A tryptophan on a strand of acylphosphatase from Butyricicoccus is the most distinctive residue of the site considered here. Beside it runs a helix bearing two aspartates and an arginine, and the target's N-terminal methionine lies nearby. The binder is an antibody Fv, numbered sequentially along each chain. All structures and outcomes described are model predictions rather than experimental results.

Target sequence: MLTRWRLVLSGRVQGIGLRFRAKMGAQQYKLTGWVRNLDDGDVELEVQGEDAAVDAYVNCLRTLPGANVTFLHAEEQDVIEETRFRIR

Starting Fv: VH: QVQLVQSGAEVKKPGSSVKVSCKASGYDFSTSRIHWVRQAPGQGLEWMGVIILVIEKADYNQRFKGRVTITADESTSTAYMELSSLRSEDTAVYYCARYDYSTPTLLYWGQGTLVTVSS VL: DIVMTQTPLSLSVTPGQPASISCRSSRSVLKNKEYDMLHWYLQKPGQSPQLLIYKASNRAIGVPDRFSGSGSGTDFTLKISRVEAEDVGVYYCSQNLKTRFTFGQGTKLEIK

Structure prediction before any mutation:
Amino acid sequence: MLTRWRLVLSGRVQGIGLRFRAKMGAQQYKLTGWVRNLDDGDVELEVQGEDAAVDAYVNCLRTLPGANVTFLHAEEQDVIEETRFRIR
Amino acid sequence: QVQLVQSGAEVKKPGSSVKVSCKASGYDFSTSRIHWVRQAPGQGLEWMGVIILVIEKADYNQRFKGRVTITADESTSTAYMELSSLRSEDTAVYYCARYDYSTPTLLYWGQGTLVTVSS
Amino acid sequence: DIVMTQTPLSLSVTPGQPASISCRSSRSVLKNKEYDMLHWYLQKPGQSPQLLIYKASNRAIGVPDRFSGSGSGTDFTLKISRVEAEDVGVYYCSQNLKTRFTFGQGTKLEIK
């Protein structure tokens, strides 16, 4: 089942290559979406794909070496037609 | 195989709090979504909320806003539901249930925990 | 919240006869234009709920083929082709279009 989530990540999440690691992980798990840095030092992303794969991917993000990830916000979104994962 | 074992029955006074535990086994707890559902005597099922372990966040039925707290301890593979400011209307069997990705719904249920609120 | 309405709320059936339970949602439970996020549970006396039917029409493992689900969008039906004594209990429909669940009121099935 396809699902889509919007997430806001806080903590030590910028300046550590998180956006590229998020893109690489999304490609590995066959997920689509986007990731961007926010002006306040947080990271925002939307991720779409198979339900189990999305959860496994998010688990990888929260356990990344060198990061200290706290999820400030999580909201399920409607799925859209989308073919890639982009850094914004 | 997934198993959910809940803590034992409790008798509580009005105004107190109760914390029910749900110990999971047979699966990777870190990707679990654990739901709580209650059932008053002779009544139907009422969804209370969920904890989604990967984001460490809970979401609640607004009927319980401010009175229910759902947490988890990954080191013991245990989810908890705490209900505060108890009233006689909170007398119910409280179930934990685990979301199953393939169905996708609540496939695995704990045995239930009877909480009785009486003066 | 999506309200789930079951009819009837009580059903008394002679063994071997069919039974039918209706579930209506206040809005569509169709996810991604593909999946009806509508499920049926049976709660036998003194037991936890058990999954019977998922995604409107799929039987859970171990559920006899006398149980069938049908419908789409907002209108769903659970049918039992031949009721047996072990089918006694309360039947619930539920939806989880998003993360949150809601349940119908339940339909108590009794043997006459």

## Mutant 1

Light-chain Asp36Asn, in CDR-L1, has a neutral influence on predicted binding and is not kept. Neither side chain makes steady contact with the target, which may explain why removing the charge matters little.

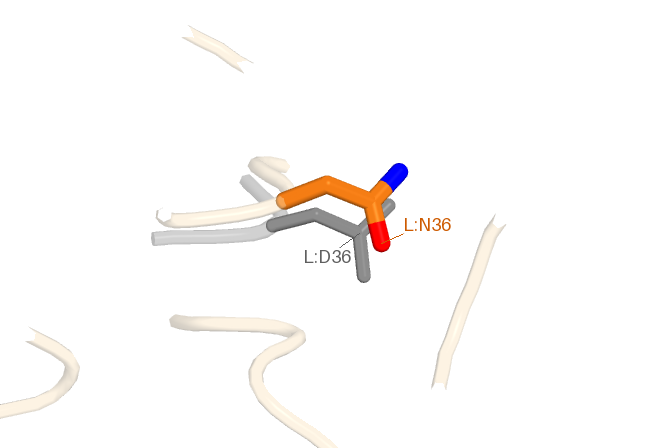
Light-chain Asp36Asn, with the old side chain gray and the new orange; target residues, blue in close-ups, are too distant to appear. Throughout, dashed lines are the polar contacts of just the one model drawn; only those that persist from model to model count as bonds in the text.

## Mutant 2

Computationally, light-chain Met37Phe binds far less favorably than the starting design and is discarded. Both CDR-L1 side chains rest against target Met1, but flexible methionine probably fits there in a way that a rigid ring cannot.

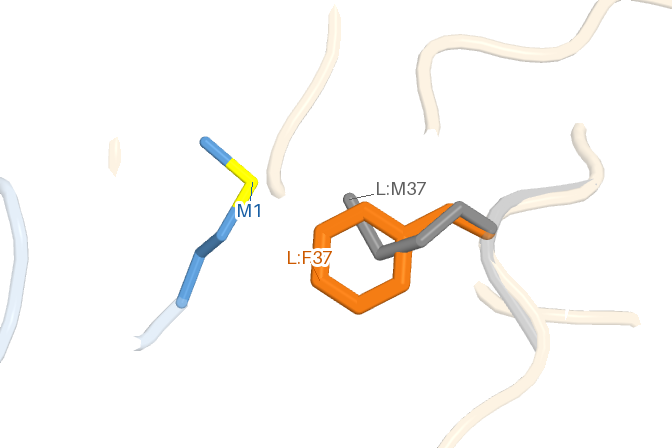
Light-chain Met37Phe beside target Met1, with the old binder superimposed on the new pose.

## Mutant 3

Heavy-chain Val54Ala is predicted to be beneficial and gives the best design so far. This CDR-H2 residue gives up target Val58 but retains Asp55, Asn59 and a backbone hydrogen bond to Arg62. Heavy-chain Ile55 and Glu56 gain packing against target Val58 and Arg62, respectively, suggesting that a smaller side chain lets the loop settle against the helix.

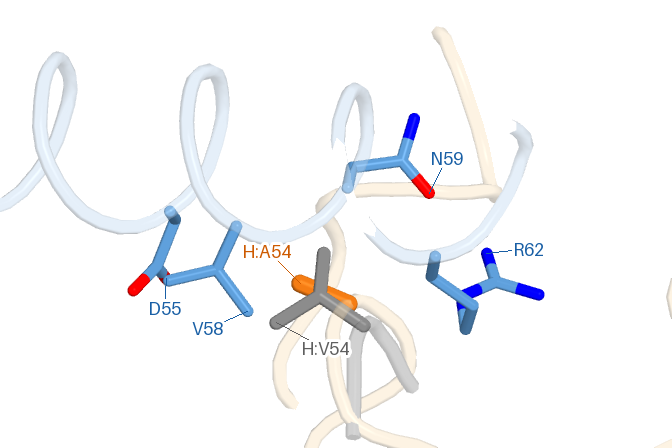
Heavy-chain Val54Ala with target Asp55, Val58, Asn59 and Arg62.

## Mutant 4

Light-chain Tyr35Asp, in CDR-L1, disfavors predicted binding and is set aside. The tyrosine lies against target Met1, whereas the short, charged aspartate finds no steady partner. Contacts also shift in CDR-H2, where heavy-chain Ile55 and Lys57 trade target Phe71 for Trp5 and Ala74, so lost methionine packing may be only part of the cost.

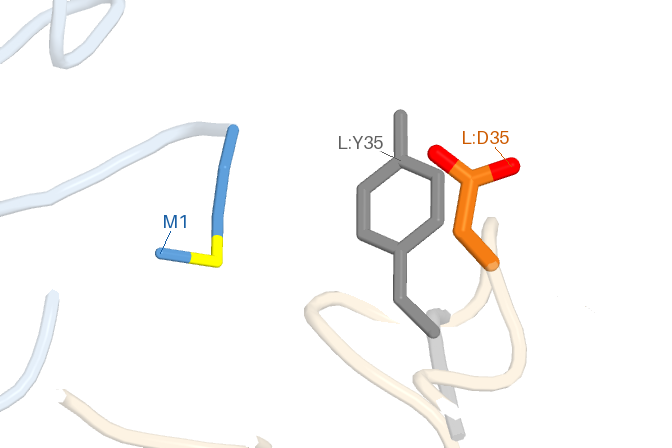
Light-chain Tyr35Asp with target Met1.

## Mutant 5

In the model, heavy-chain Ile52Phe binds more favorably than the best design so far and is carried forward. Both CDR-H2 residues contact target Trp5. An aromatic ring may match the indole better, although the residue gains no new partner and heavy-chain Lys57 loses its hydrogen bond to the backbone of target Phe71.

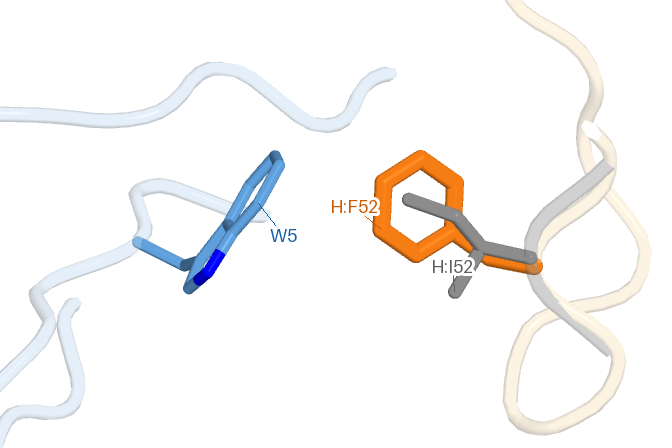
Heavy-chain Ile52Phe against target Trp5.

## Mutant 6

Heavy-chain Phe52Ile/Ile55Leu with light-chain Leu30Tyr/Tyr35Asp is predicted to be beneficial, and all four changes are carried forward. Heavy-chain Leu55 exchanges target Phe71 for Trp5 while retaining Val58. Heavy-chain Ile52 stays on that tryptophan and Lys57 joins it. Light-chain Tyr30 only grazes target Met1 and Leu2, and light-chain Asp35 loses the methionine contact.

Fuller enclosure of the indole is a plausible explanation, but no single change can be credited. Indeed, the earlier single comparisons favor phenylalanine at heavy-chain 52 and tyrosine at light-chain 35.

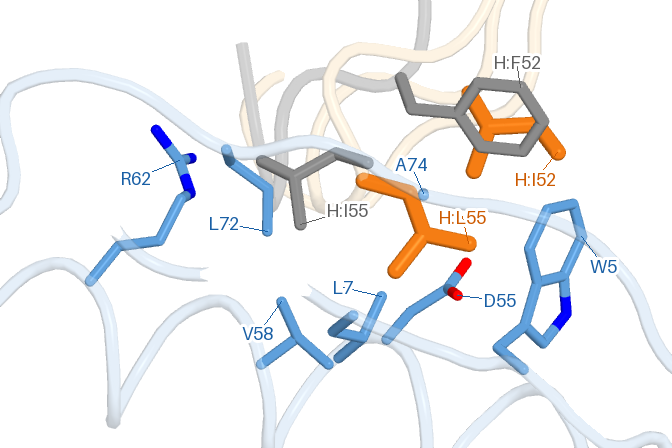
Heavy-chain Phe52Ile/Ile55Leu amid target residues including Trp5, Val58 and Leu72.

## Mutant 7

Light-chain Met37Trp strongly disfavors predicted binding, so methionine stays. Despite its size, tryptophan scarcely reaches target Met1, and light-chain Lys33 loses its salt bridge to target Glu50. As with phenylalanine, a bulky ring seems poorly suited to this position.

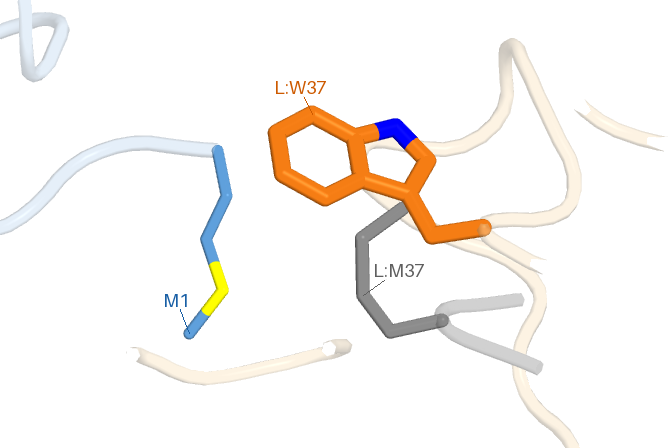
Light-chain Met37Trp with target Met1.

## Mutant 8

Computationally, heavy-chain Leu53Arg/Ala54Leu with light-chain Asn32Asp/Lys98Ile binds less favorably than the best design so far and is dropped. Like charges meet twice: heavy-chain Arg53 approaches target Arg62, and light-chain Asp32 approaches target Glu50. In CDR-L3, Ile98 gains packing but forfeits the salt bridge to target Asp78, while heavy-chain Leu54 puts bulk back against the helix. Any of these could contribute.

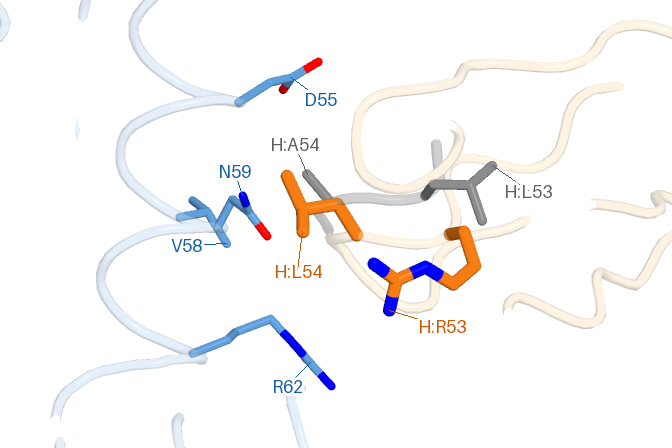
Heavy-chain Leu53Arg/Ala54Leu with target Asp55, Val58, Asn59 and Arg62.

## Mutant 9

Heavy-chain Tyr99Asn is predicted to be highly detrimental and is not kept. The CDR-H3 tyrosine both packs against target Asp51 and hydrogen-bonds to it, whereas asparagine appears too short to do either. Heavy-chain Arg33 gains a salt bridge to that aspartate, but contacts with target Met1 and Leu2 are lost elsewhere.

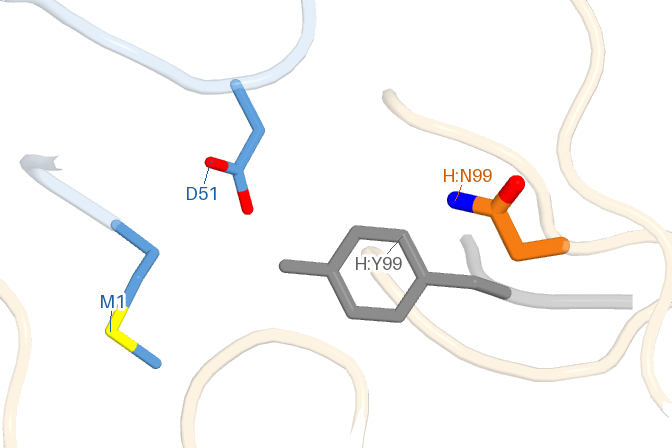
Heavy-chain Tyr99Asn with target Met1 and Asp51.

## Mutant 10

Heavy-chain Ile52Leu/Leu55Val/Tyr101His/Pro104Phe, spanning CDR-H2 and CDR-H3, disfavors predicted binding and is discarded. The new residues largely retain the old partners, although His101 no longer packs against target Asp55 and keeps only its hydrogen bond there. Hydrogen bonds to target Asn59 and Leu2 disappear elsewhere. The cost cannot be assigned to one change.

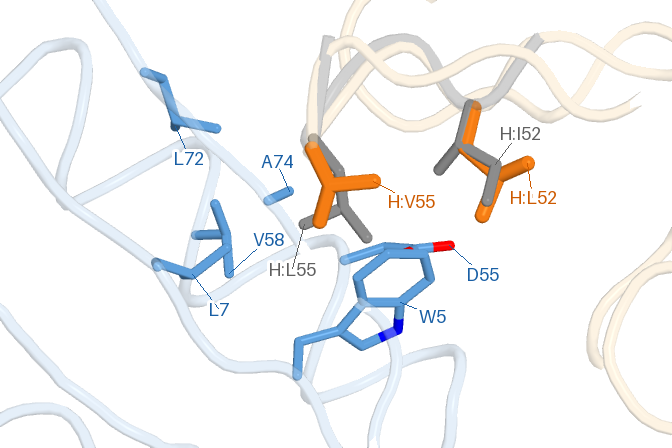
Heavy-chain Ile52Leu/Leu55Val amid target residues including Trp5, Leu7 and Val58.

## Mutant 11

In the model, heavy-chain Tyr99Trp binds less favorably than the best design so far, and tyrosine is retained. Tryptophan preserves the hydrogen bond to target Asp51 but shifts its packing to Met1. That surviving bond may explain why the penalty is smaller than for asparagine.

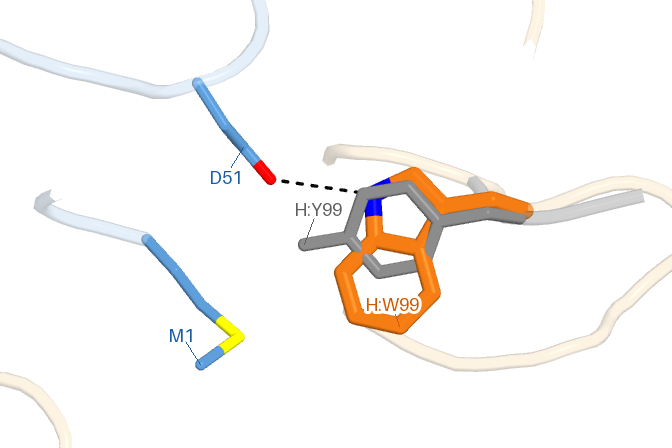
Heavy-chain Tyr99Trp with target Met1 and Asp51.

## Mutant 12

The predicted effect of heavy-chain Ala54Val is detrimental, so alanine stays. Valine adds contacts with target Val58, Asn59 and Arg62, but heavy-chain Ser30 loses its hydrogen bond to Asn59, and heavy-chain framework Glu74 its salt bridge to Arg62. Extra local packing apparently comes at the expense of surrounding polar interactions.

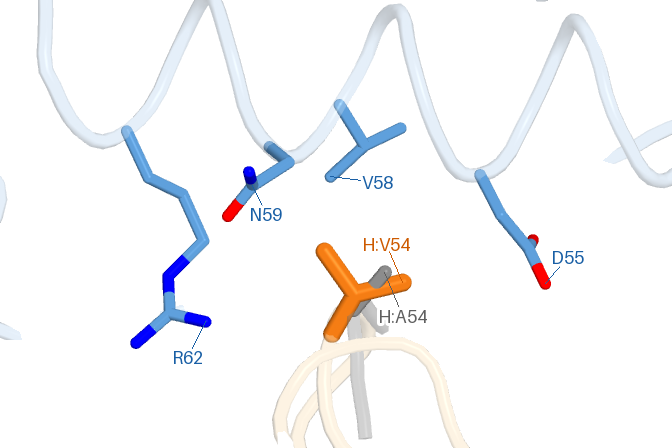
Heavy-chain Ala54Val with target Asp55, Val58, Asn59 and Arg62.

## Mutant 13

Light-chain Tyr30Phe, in CDR-L1, is expected to disfavor binding and is not adopted. Without the hydroxyl, its faint contact with target Met1 and Leu2 vanishes. Light-chain Asn32 loses its hydrogen bond to the target Leu2 backbone, and light-chain Lys33 its salt bridge to target Glu50. Although other contacts form, the hydroxyl may help to position this loop.

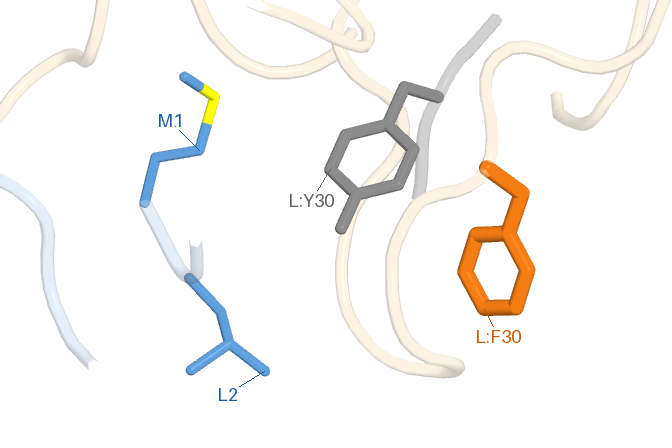
Light-chain Tyr30Phe with target Met1 and Leu2.

## Mutant 14

Computationally, heavy-chain Leu55Tyr binds less favorably than the best design so far and is dropped. Tyrosine retains target Trp5 and Val58, adds Leu7 and Ala74, and hydrogen-bonds to Asp55, while heavy-chain Glu56 loses target Leu72. These richer contacts do not explain the result, though crowding is possible.

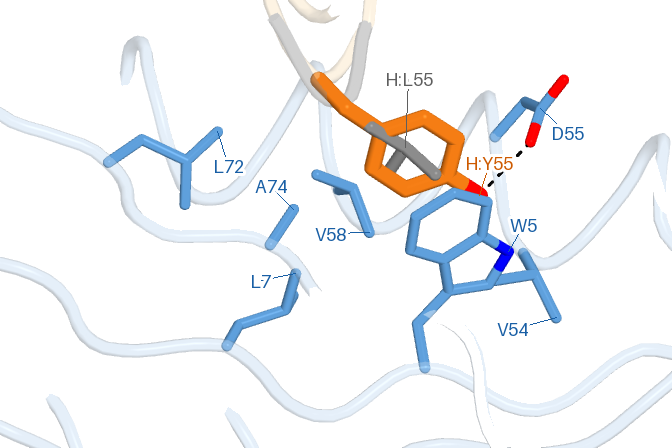
Heavy-chain Leu55Tyr amid target residues including Trp5, Leu7, Asp55 and Val58.

## Mutant 15

Heavy-chain Tyr99Phe is predicted to be highly detrimental and is discarded. Removing just the hydroxyl abolishes the hydrogen bond to target Asp51 and leaves the ring hardly in contact. Interactions with target Met1 and Glu50 also lapse elsewhere. Together with the asparagine and tryptophan mutants, this suggests that the position needs a donor long enough to reach the carboxylate.

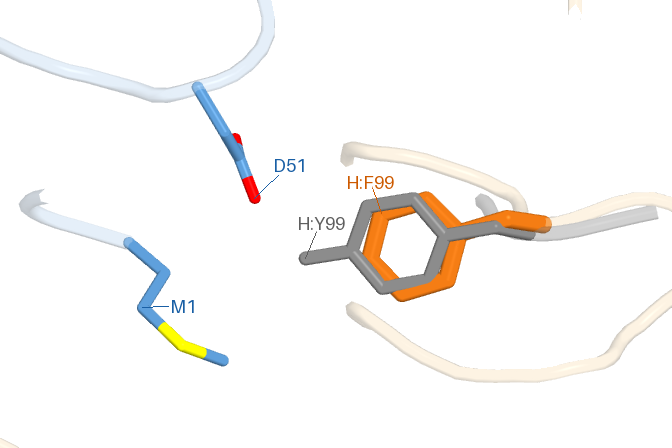
Heavy-chain Tyr99Phe with target Met1 and Asp51.

## Mutant 16

Heavy-chain Leu53Asp/Lys57Tyr/Tyr101Arg with light-chain Asn96Val strongly disfavors predicted binding and is not kept. The mutant cannot be placed reliably on the target, so its contacts are unknown. Beforehand, heavy-chain Lys57 engages target Trp5 and Ala74, and heavy-chain Tyr101 covers target Asp51, Ala52 and Asp55. Replacing them may matter more than the two peripheral changes, but neither is tested alone.

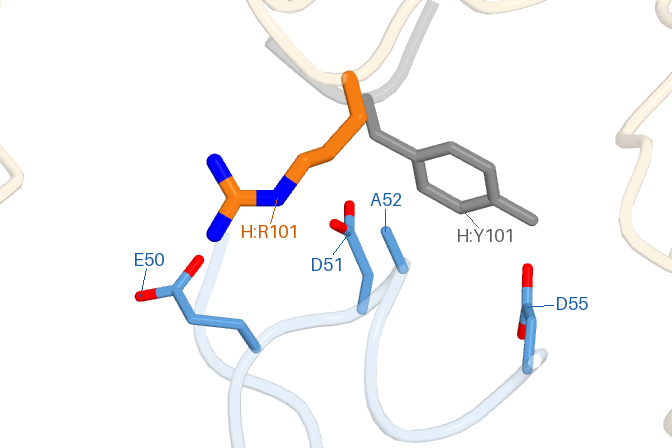
Heavy-chain Tyr101Arg with target Glu50, Asp51, Ala52 and Asp55.

## Mutant 17

In the model, heavy-chain Arg33Thr/Tyr101His with light-chain Tyr30Thr/Asn96Asp binds far less favorably than the best design so far and is discarded. Its binding geometry is too uncertain to interpret. Threonine cannot reproduce the salt bridge from CDR-H1 Arg33 to target Asp55, and the new aspartate adds negative charge against an acidic site, but the individual effects remain unresolved.

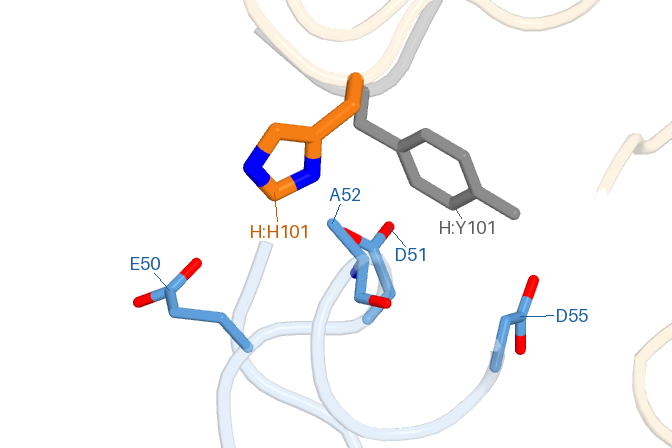
Heavy-chain Tyr101His, superimposed on the earlier design's pose, with target Glu50, Asp51, Ala52 and Asp55.

## The resulting design

Mutant 6 is the best design overall, with a confidently modelled interface and far better predicted binding than the start. Its net changes are heavy-chain Val54Ala/Ile55Leu and light-chain Leu30Tyr/Tyr35Asp.

Final Fv: VH: QVQLVQSGAEVKKPGSSVKVSCKASGYDFSTSRIHWVRQAPGQGLEWMGVIILALEKADYNQRFKGRVTITADESTSTAYMELSSLRSEDTAVYYCARYDYSTPTLLYWGQGTLVTVSS VL: DIVMTQTPLSLSVTPGQPASISCRSSRSVYKNKEDDMLHWYLQKPGQSPQLLIYKASNRAIGVPDRFSGSGSGTDFTLKISRVEAEDVGVYYCSQNLKTRFTFGQGTKLEIK

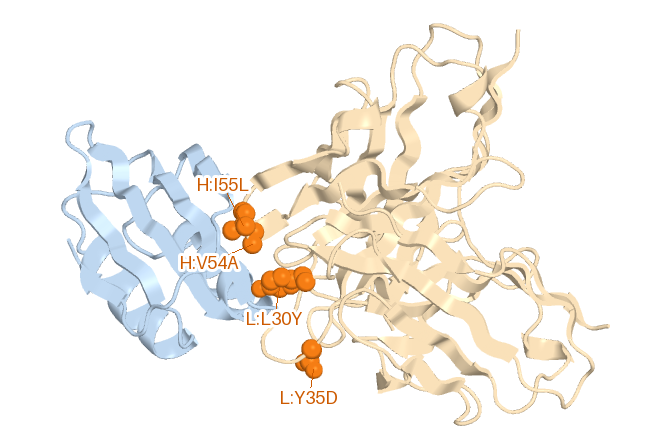
The final complex, with the target pale blue, the binder pale orange and side chains that differ from the start as orange spheres.

Along the target helix, the predictions favor complementary polar groups. The clearest is heavy-chain Tyr99, whose hydroxyl reaches target Asp51. Heavy-chain Arg33 and Tyr101 engage target Asp55, and heavy-chain Glu56 and Glu74 pair with target Arg62, although none of these four is tested alone. Around target Trp5 and Val58, the predictions favor hydrophobic residues of suitable size: leucine at heavy-chain 55, a small alanine at 54, and isoleucine or phenylalanine at 52, the latter preferred in the one direct comparison. At the target's N-terminus, they favor flexible light-chain Met37 and hydroxyl-bearing Tyr30, with light-chain lysines meeting target Glu50 and Asp78.

They disfavor aromatic rings at light-chain 37, added bulk at heavy-chain 54 or 55, loss of the donor at heavy-chain 99 and, more tentatively, like charges near target Arg62 or Glu50. At this site, a side chain that touches more of the target does not necessarily improve predicted binding.